The target is a TfoX/Sxy family transcriptional regulator of competence genes from Actinomycetes, possibly a single domain of it.

Target sequence: MTGSRALADHVLDLLGPRSDVGLAPFFGGWSLRHRGRQVGIVMDTVYARVDLAHRDTWYDNGSVPFRYTTRGRTVTVEAYWSVPAGALDDPDRLRDLFCGTDHDSPTVPDRPPGVTTARPS

Starting minibinder: SLEKLRRLLRKAAREVRRNPEDFDSAFKTRMSYYRKIVKEVKEEIEDPEEAKDLVEEVKSYFMDLMISVEDELEEEEAEN

In silico complex, binder last:
Amino acid sequence: MTGSRALADHVLDLLGPRSDVGLAPFFGGWSLRHRGRQVGIVMDTVYARVDLAHRDTWYDNGSVPFRYTTRGRTVTVEAYWSVPAGALDDPDRLRDLFCGTDHDSPTVPDRPPGVTTARPS
Amino acid sequence: SLEKLRRLLRKAAREVRRNPEDFDSAFKTRMSYYRKIVKEVKEEIEDPEEAKDLVEEVKSYFMDLMISVEDELEEEEAEN
């Protein structure tokens, strides 16, 4: 968990100072906050908030949901999915994930052209 | 002592059930109560193992609440 600050700083460095993304403490890790919203979290890796409609796409591309353990139980948090390793070093993809459209969660696909960026608006 | 903990838990539950005005305010308020409750547990529960167990329950409860507040506010925005 203590290594999560270095990872959070890496993400912010790639996003750049004009991104308006900031950090707040989150249970031993970090909340990535954009315009008052939690767009991601940094724990053992970086997780992005993913709309229900796009979670299957993230799963199919190899991402895993955020999980934590309490009293011997594992709790799976299906709103947050691991950012692919290729995206963690790509400023444009990070900006799409965390700085996309206001109020909408970004749905940037890793690969298939058939993946839609449909938003409720 | 134990009564103080119970009062803090009831107050936190009441604050959590309010409809927050914005995500950042809700986040800060709920994290503040989480920290206060953890502190009170450590001060009032003398058995270290019992205190550790209770802290884990509080953590699980507040983790769920932090995640759900974003869903609740997003749903309200989508309706408008």

Every structure here is computed, and every outcome comes from comparing predicted interfaces rather than from measurement.

Round 1 tries Met66Tyr in binder helix 3, where the methionine rests against target Phe26 and Phe27. When you put this substitution into the binder, predicted affinity falls. The variant cannot be placed reliably on the target, perhaps because a rigid, hydroxyl-bearing ring fits less well than flexible methionine. The starting design remains the current lead.

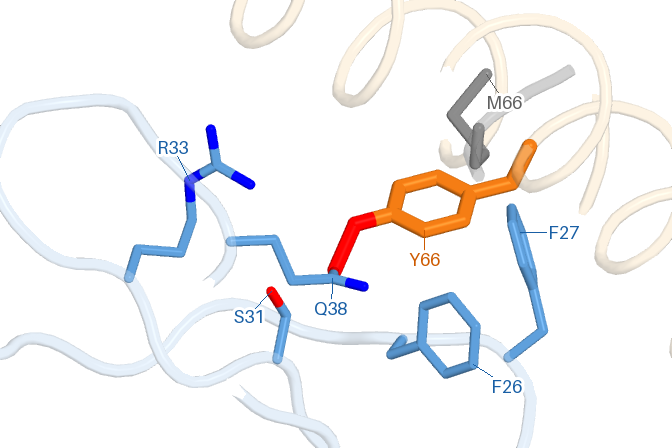
Met66Tyr near target Phe26 and Phe27, with the old side chain gray, the new one orange and target residues blue. In every panel, a dashed line is a polar contact in that particular model; the discussion ignores those that don't recur across predictions.

Round 2 makes Met63Leu on the same helix, at a residue nestled among target Phe27, Phe66 and Tyr68. In this variant, predicted recognition of the target is poorer. No dependable binding geometry emerges. Leucine is also hydrophobic, so methionine's length and unbranched shape probably matter, and it stays.

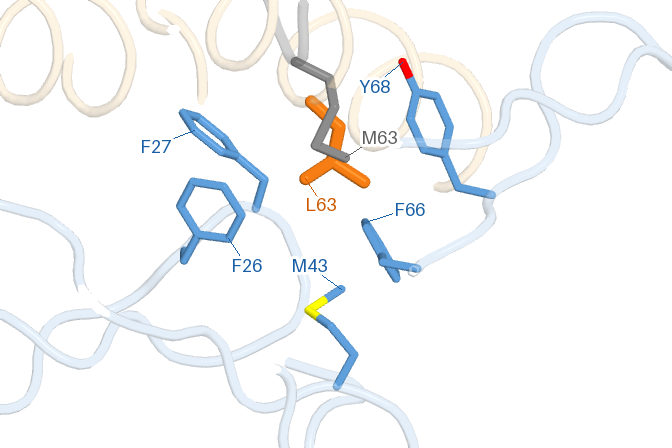
Met63Leu beside target Phe27, Phe66 and Tyr68.

Round 3 tests Phe23Tyr in helix 2, where the ring touches target Gly36. Against the current lead, it likely ties on predicted binding. The tyrosine leans on target Arg37 and hydrogen-bonds to it, a bond that may merely replace one with water. The substitution is not kept.

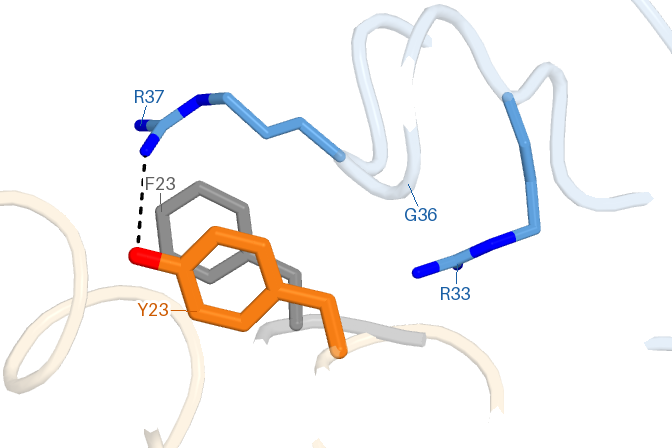
Phe23Tyr with target Arg33, Gly36 and Arg37.

Round 4 introduces Lys59Phe in helix 3, where the lysine only grazes target Phe27. It leaves the binder's modelled hold tighter and joins the current lead. The ring lies against target Phe27, Tyr68 and Thr70, plausibly burying nonpolar surface that lysine leaves open. Nearby, binder Glu56 gains a hydrogen bond to the backbone of target Arg71, while binder Ser60 loses its packing against target Thr70.

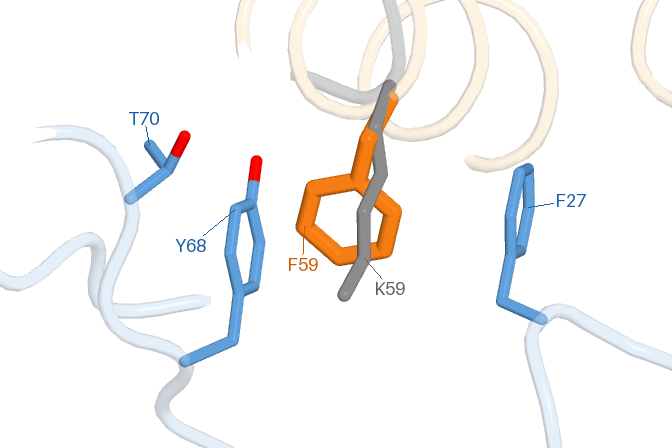
Lys59Phe with target Phe27, Tyr68 and Thr70.

Round 5 applies Phe27Ile to the binder's own Phe27, in helix 2, which covers target Ala24, Phe26, Ser31 and Arg33. When it is introduced into the current lead, predicted binding is greatly weakened. The modelled complex is too uncertain to read, but a branched aliphatic side chain may be a poor substitute for a flat ring here. The lead is unchanged.

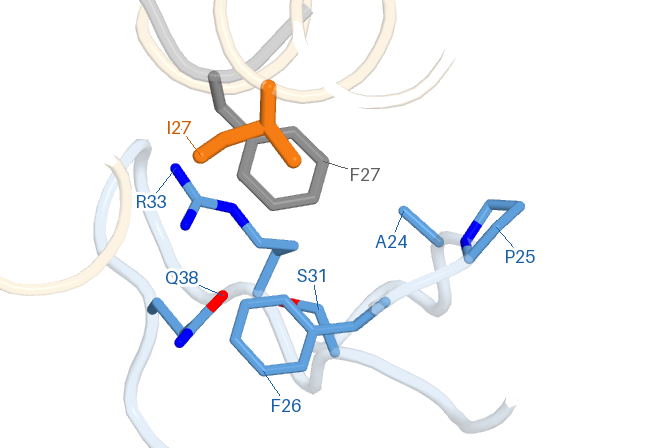
Binder Phe27Ile near target Ala24, Phe26, Ser31 and Arg33.

Round 6 combines Phe23His/Ile67Phe. In the current lead, Phe23 touches target Gly36 and Arg37, and Ile67, in helix 3, touches target Val77 and Tyr80. The pair is predicted to strengthen binding greatly, and both are carried forward. His23 keeps the contact with target Arg37, while Phe67 adds target Phe26, Phe66 and Tyr68 to isoleucine's partners. Binder Glu70 moves its salt bridge from target Arg33 to Arg49. Fuller packing of the aromatic patch is a plausible cause, though this round cannot separate the two substitutions.

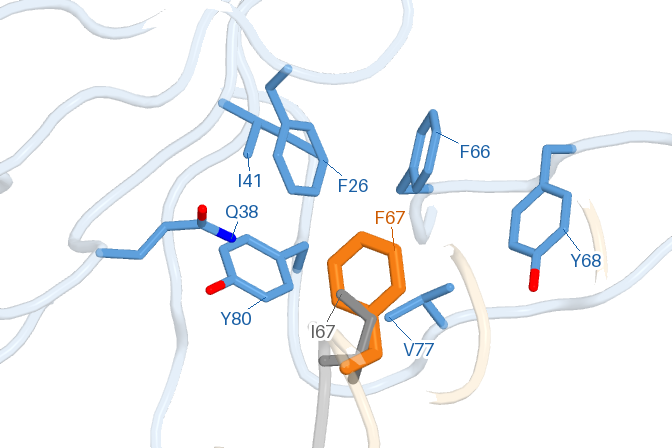
Ile67Phe among target Phe26, Phe66, Tyr68, Val77 and Tyr80.

Round 7 tries Met63Gln, at the methionine lying against target Phe27, Phe66 and Tyr68. With glutamine in the binder, predicted affinity falls sharply. The variant finds no convincing placement and is dropped. Glutamine is unbranched and of similar length, which suggests that its polar amide is unwelcome among these rings.

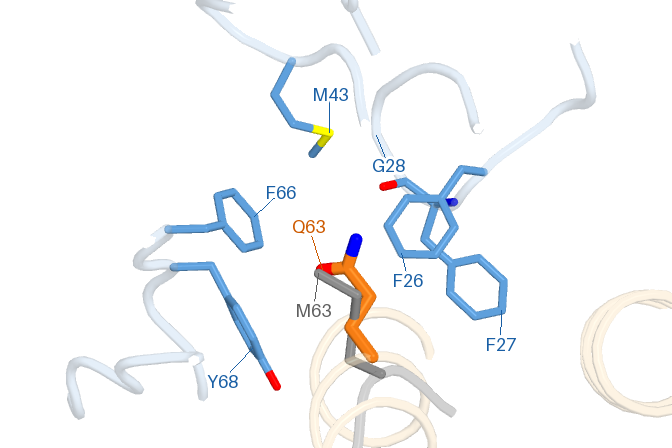
Met63Gln beside target Phe26, Phe27, Phe66 and Tyr68.

Round 8 makes Glu74Gln in helix 3, where the glutamate forms salt bridges with target Arg37 and Arg49. In this variant, computed recognition is poorer. Glutamine still touches Arg49 but forms neither bridge, the binder shifts, and its Asp24 loses a salt bridge to target Arg33. The negative charge probably helps position the helix against the arginines, and Glu74 stays.

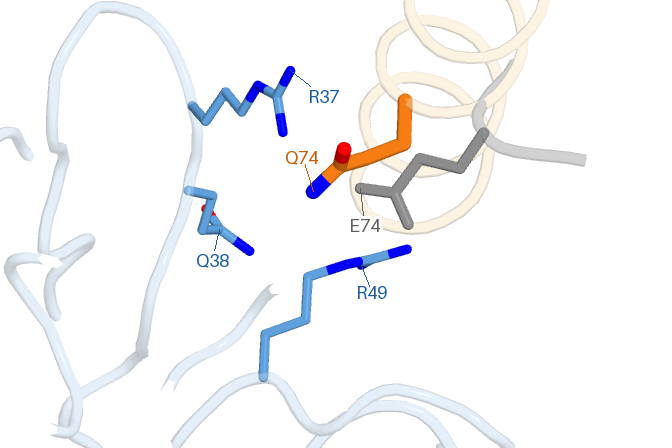
Glu74Gln with target Arg37, Gln38 and Arg49.

Round 9 tests Met63Asp, again at the residue facing target Phe27, Phe66 and Tyr68. Against the current lead, it likely loses on predicted binding by a wide margin. There are no trustworthy contacts to inspect, but a short, charged side chain would be expected to underfill this site and be costly to bury. Methionine is retained.

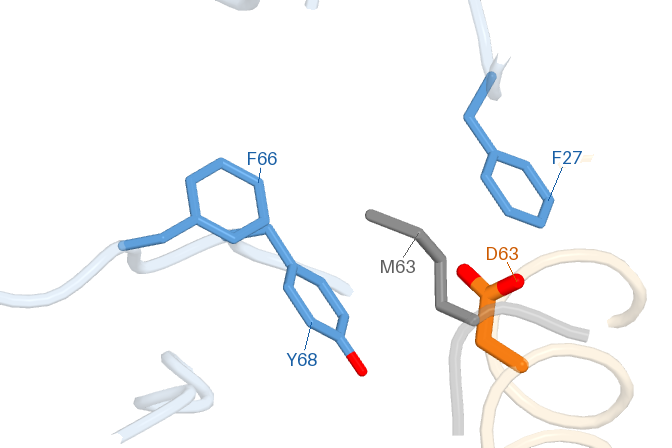
Met63Asp, laid onto the earlier design's pose, with target Phe27, Phe66 and Tyr68.

Round 10 introduces Phe27His, changing the binder ring that covers target Ala24, Phe26, Ser31 and Arg33. It leaves the modelled hold much tighter and enters the current lead. Histidine still lies against target Phe26 and Arg33, and now hydrogen-bonds to that arginine and to the backbone of target Pro25. Binder Asp24 gains a hydrogen bond to the backbone of target Gly36, although binder Glu70 loses its bridge to target Arg49. A flat ring with polar nitrogens seems well matched to this partly polar surface.

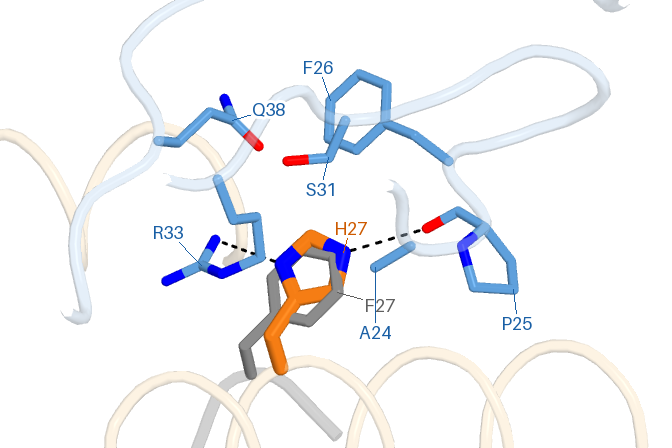
Binder Phe27His with target Pro25, Phe26 and Arg33.

Round 11 combines Phe59Lys/Asp71Lys in helix 3. Phe59 contacts target Phe27, Tyr68 and Thr70, and Asp71 forms a salt bridge with target Arg49. When the pair enters the current lead, predicted binding is greatly weakened, so neither is kept. Lys59 touches target Phe27 and Gly28, Lys71 finds no stable partner, and the hydrogen bonds from helix 2 to target Arg33 and Gly36 disappear. Round 4 suggests that losing the ring contributes, and a positive charge near Arg49 may add to the cost, but their shares are unknown.

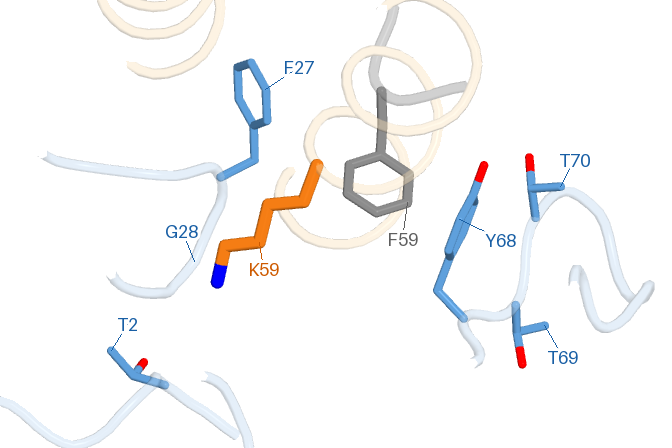
Phe59Lys near target Phe27, Gly28, Tyr68 and Thr70.

Round 12 tries Phe67Leu, where the ring now meets target Phe26, Ile41, Phe66, Val77 and Tyr80. It is predicted to leave binding about the same. Leucine keeps only Val77 and Tyr80 of those partners, so the ring's wider reach appears not to be essential. The current lead retains Phe67.

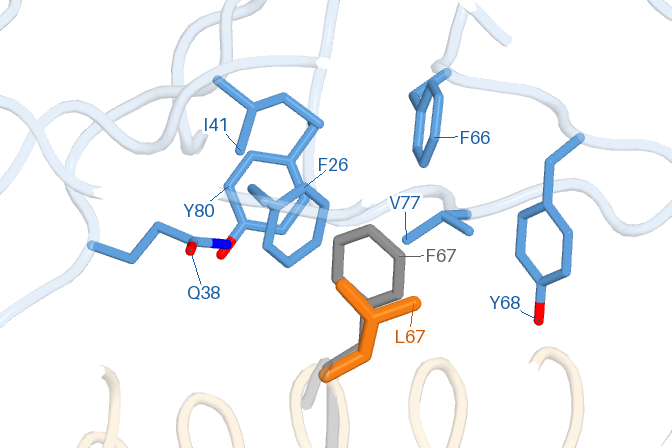
Phe67Leu among target Phe26, Ile41, Phe66, Val77 and Tyr80.

Round 13 makes Met31Ile in helix 2, where methionine runs along target Pro25, Phe26 and Phe27. When you put isoleucine there, predicted affinity holds. Contact with target Phe26 goes while the others remain, suggesting that this position accepts more than one hydrophobic shape. Met31 stays in the lead.

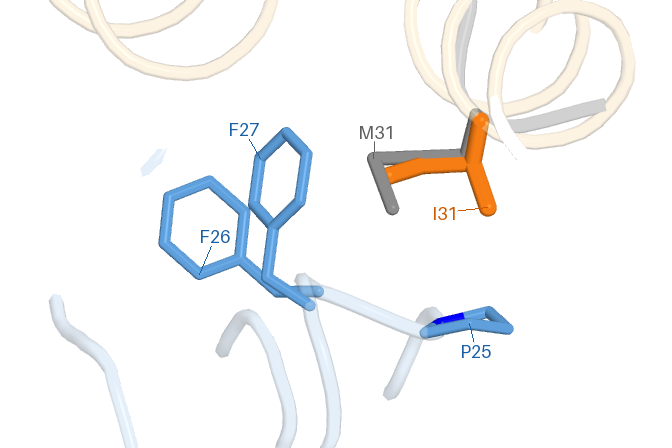
Met31Ile with target Pro25, Phe26 and Phe27.

Round 14 combines Met31Gln/Arg35Lys, changing that same methionine and a helix 2 arginine that just brushes target Pro25. In this variant, predicted recognition is far poorer. No reliable complex is obtained, and both substitutions are set aside. A polar amide against the target's proline and phenylalanines is the likelier cause, but neither change is tested alone.

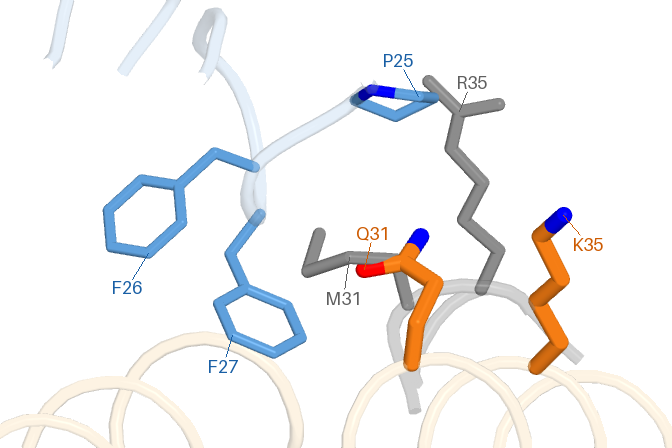
Met31Gln/Arg35Lys near target Pro25, Phe26 and Phe27.

Round 15 tests Phe67Ile, putting the starting residue in place of the ring that meets target Phe26, Ile41, Phe66, Val77 and Tyr80. Against the current lead, it likely loses heavily on predicted binding, and Phe67 stays. Isoleucine reaches only target Val77 and Tyr80, and binder Asp24 loses its hydrogen bond to target Gly36. This supports a role for Phe67 in round 6. Yet leucine ties with the same partners as isoleucine, so those contacts do not explain the gap. Isoleucine's branching next to the backbone may suit the helix or its packing less well.

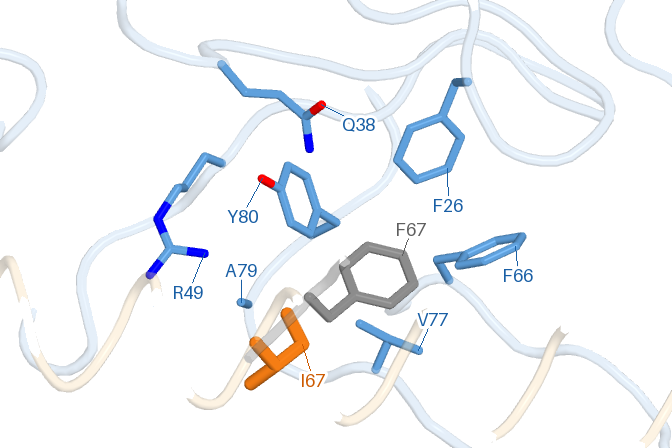
Phe67Ile with target Phe26, Phe66, Val77 and Tyr80.

Round 16 introduces His23Asp, where the histidine rests on target Gly36. It leaves the modelled hold much looser and is not kept. Aspartate hardly reaches target Arg33 and Gly36, and the binder shifts. Its Asp22 now pairs with target Arg33, while its Asp24 and His27 lose their hydrogen bonds to target Gly36 and Arg33, respectively. Replacing a ring with a third consecutive aspartate may pull this polar network out of alignment.

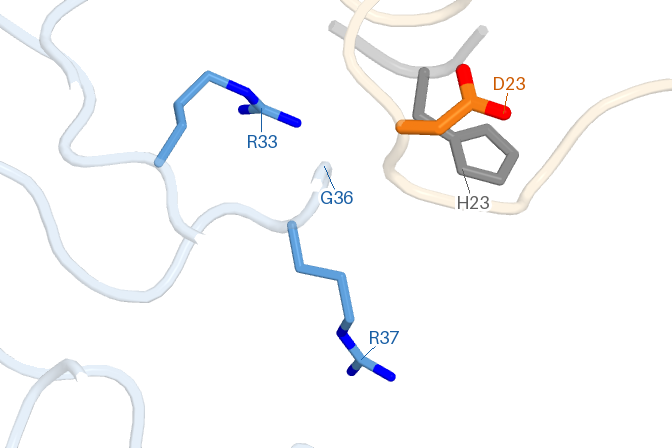
His23Asp with target Arg33, Gly36 and Arg37.

The best design is the lead from round 10, Phe23His/Phe27His/Lys59Phe/Ile67Phe. It is predicted to bind far better than the starting design, and its interface is modelled with confidence.

Final sequence: SLEKLRRLLRKAAREVRRNPEDHDSAHKTRMSYYRKIVKEVKEEIEDPEEAKDLVEEVFSYFMDLMFSVEDELEEEEAEN

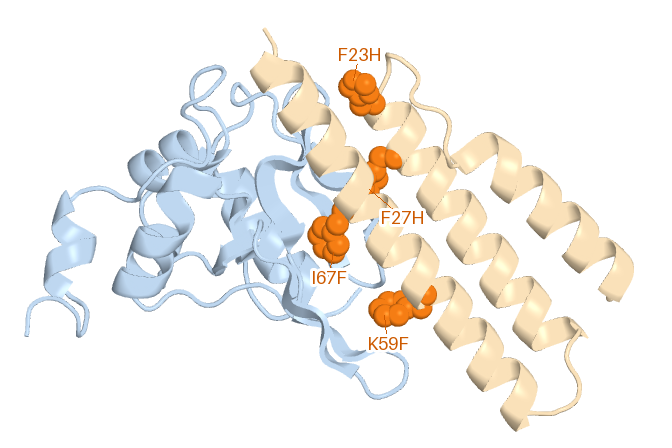
The whole final complex, with the target pale blue, the binder pale orange and side chains that differ from the start as orange spheres.

The predictions favor a binder that covers target Phe26, Phe27, Phe66, Tyr68 and Tyr80 with well-fitted hydrophobic side chains. On the binder, that means phenylalanine at 59, methionine at 63 and 66, phenylalanine or leucine at 67, and methionine or isoleucine at 31. Beside this core, they favor histidine at binder position 27, hydrogen-bonding to target Pro25 and Arg33 with binder Asp24 alongside, and a ring at 23. Acidic binder residues at 71, 74 and 77 face target Arg49 and Arg37, though only Glu74 is tested alone.

They disfavor leucine, glutamine or aspartate at binder position 63, tyrosine at 66, isoleucine at 27 or 67, aspartate at 23, and loss of the charge at 74. Glutamine at 31 and lysine at 71 are also suspect, on the weaker evidence of paired substitutions.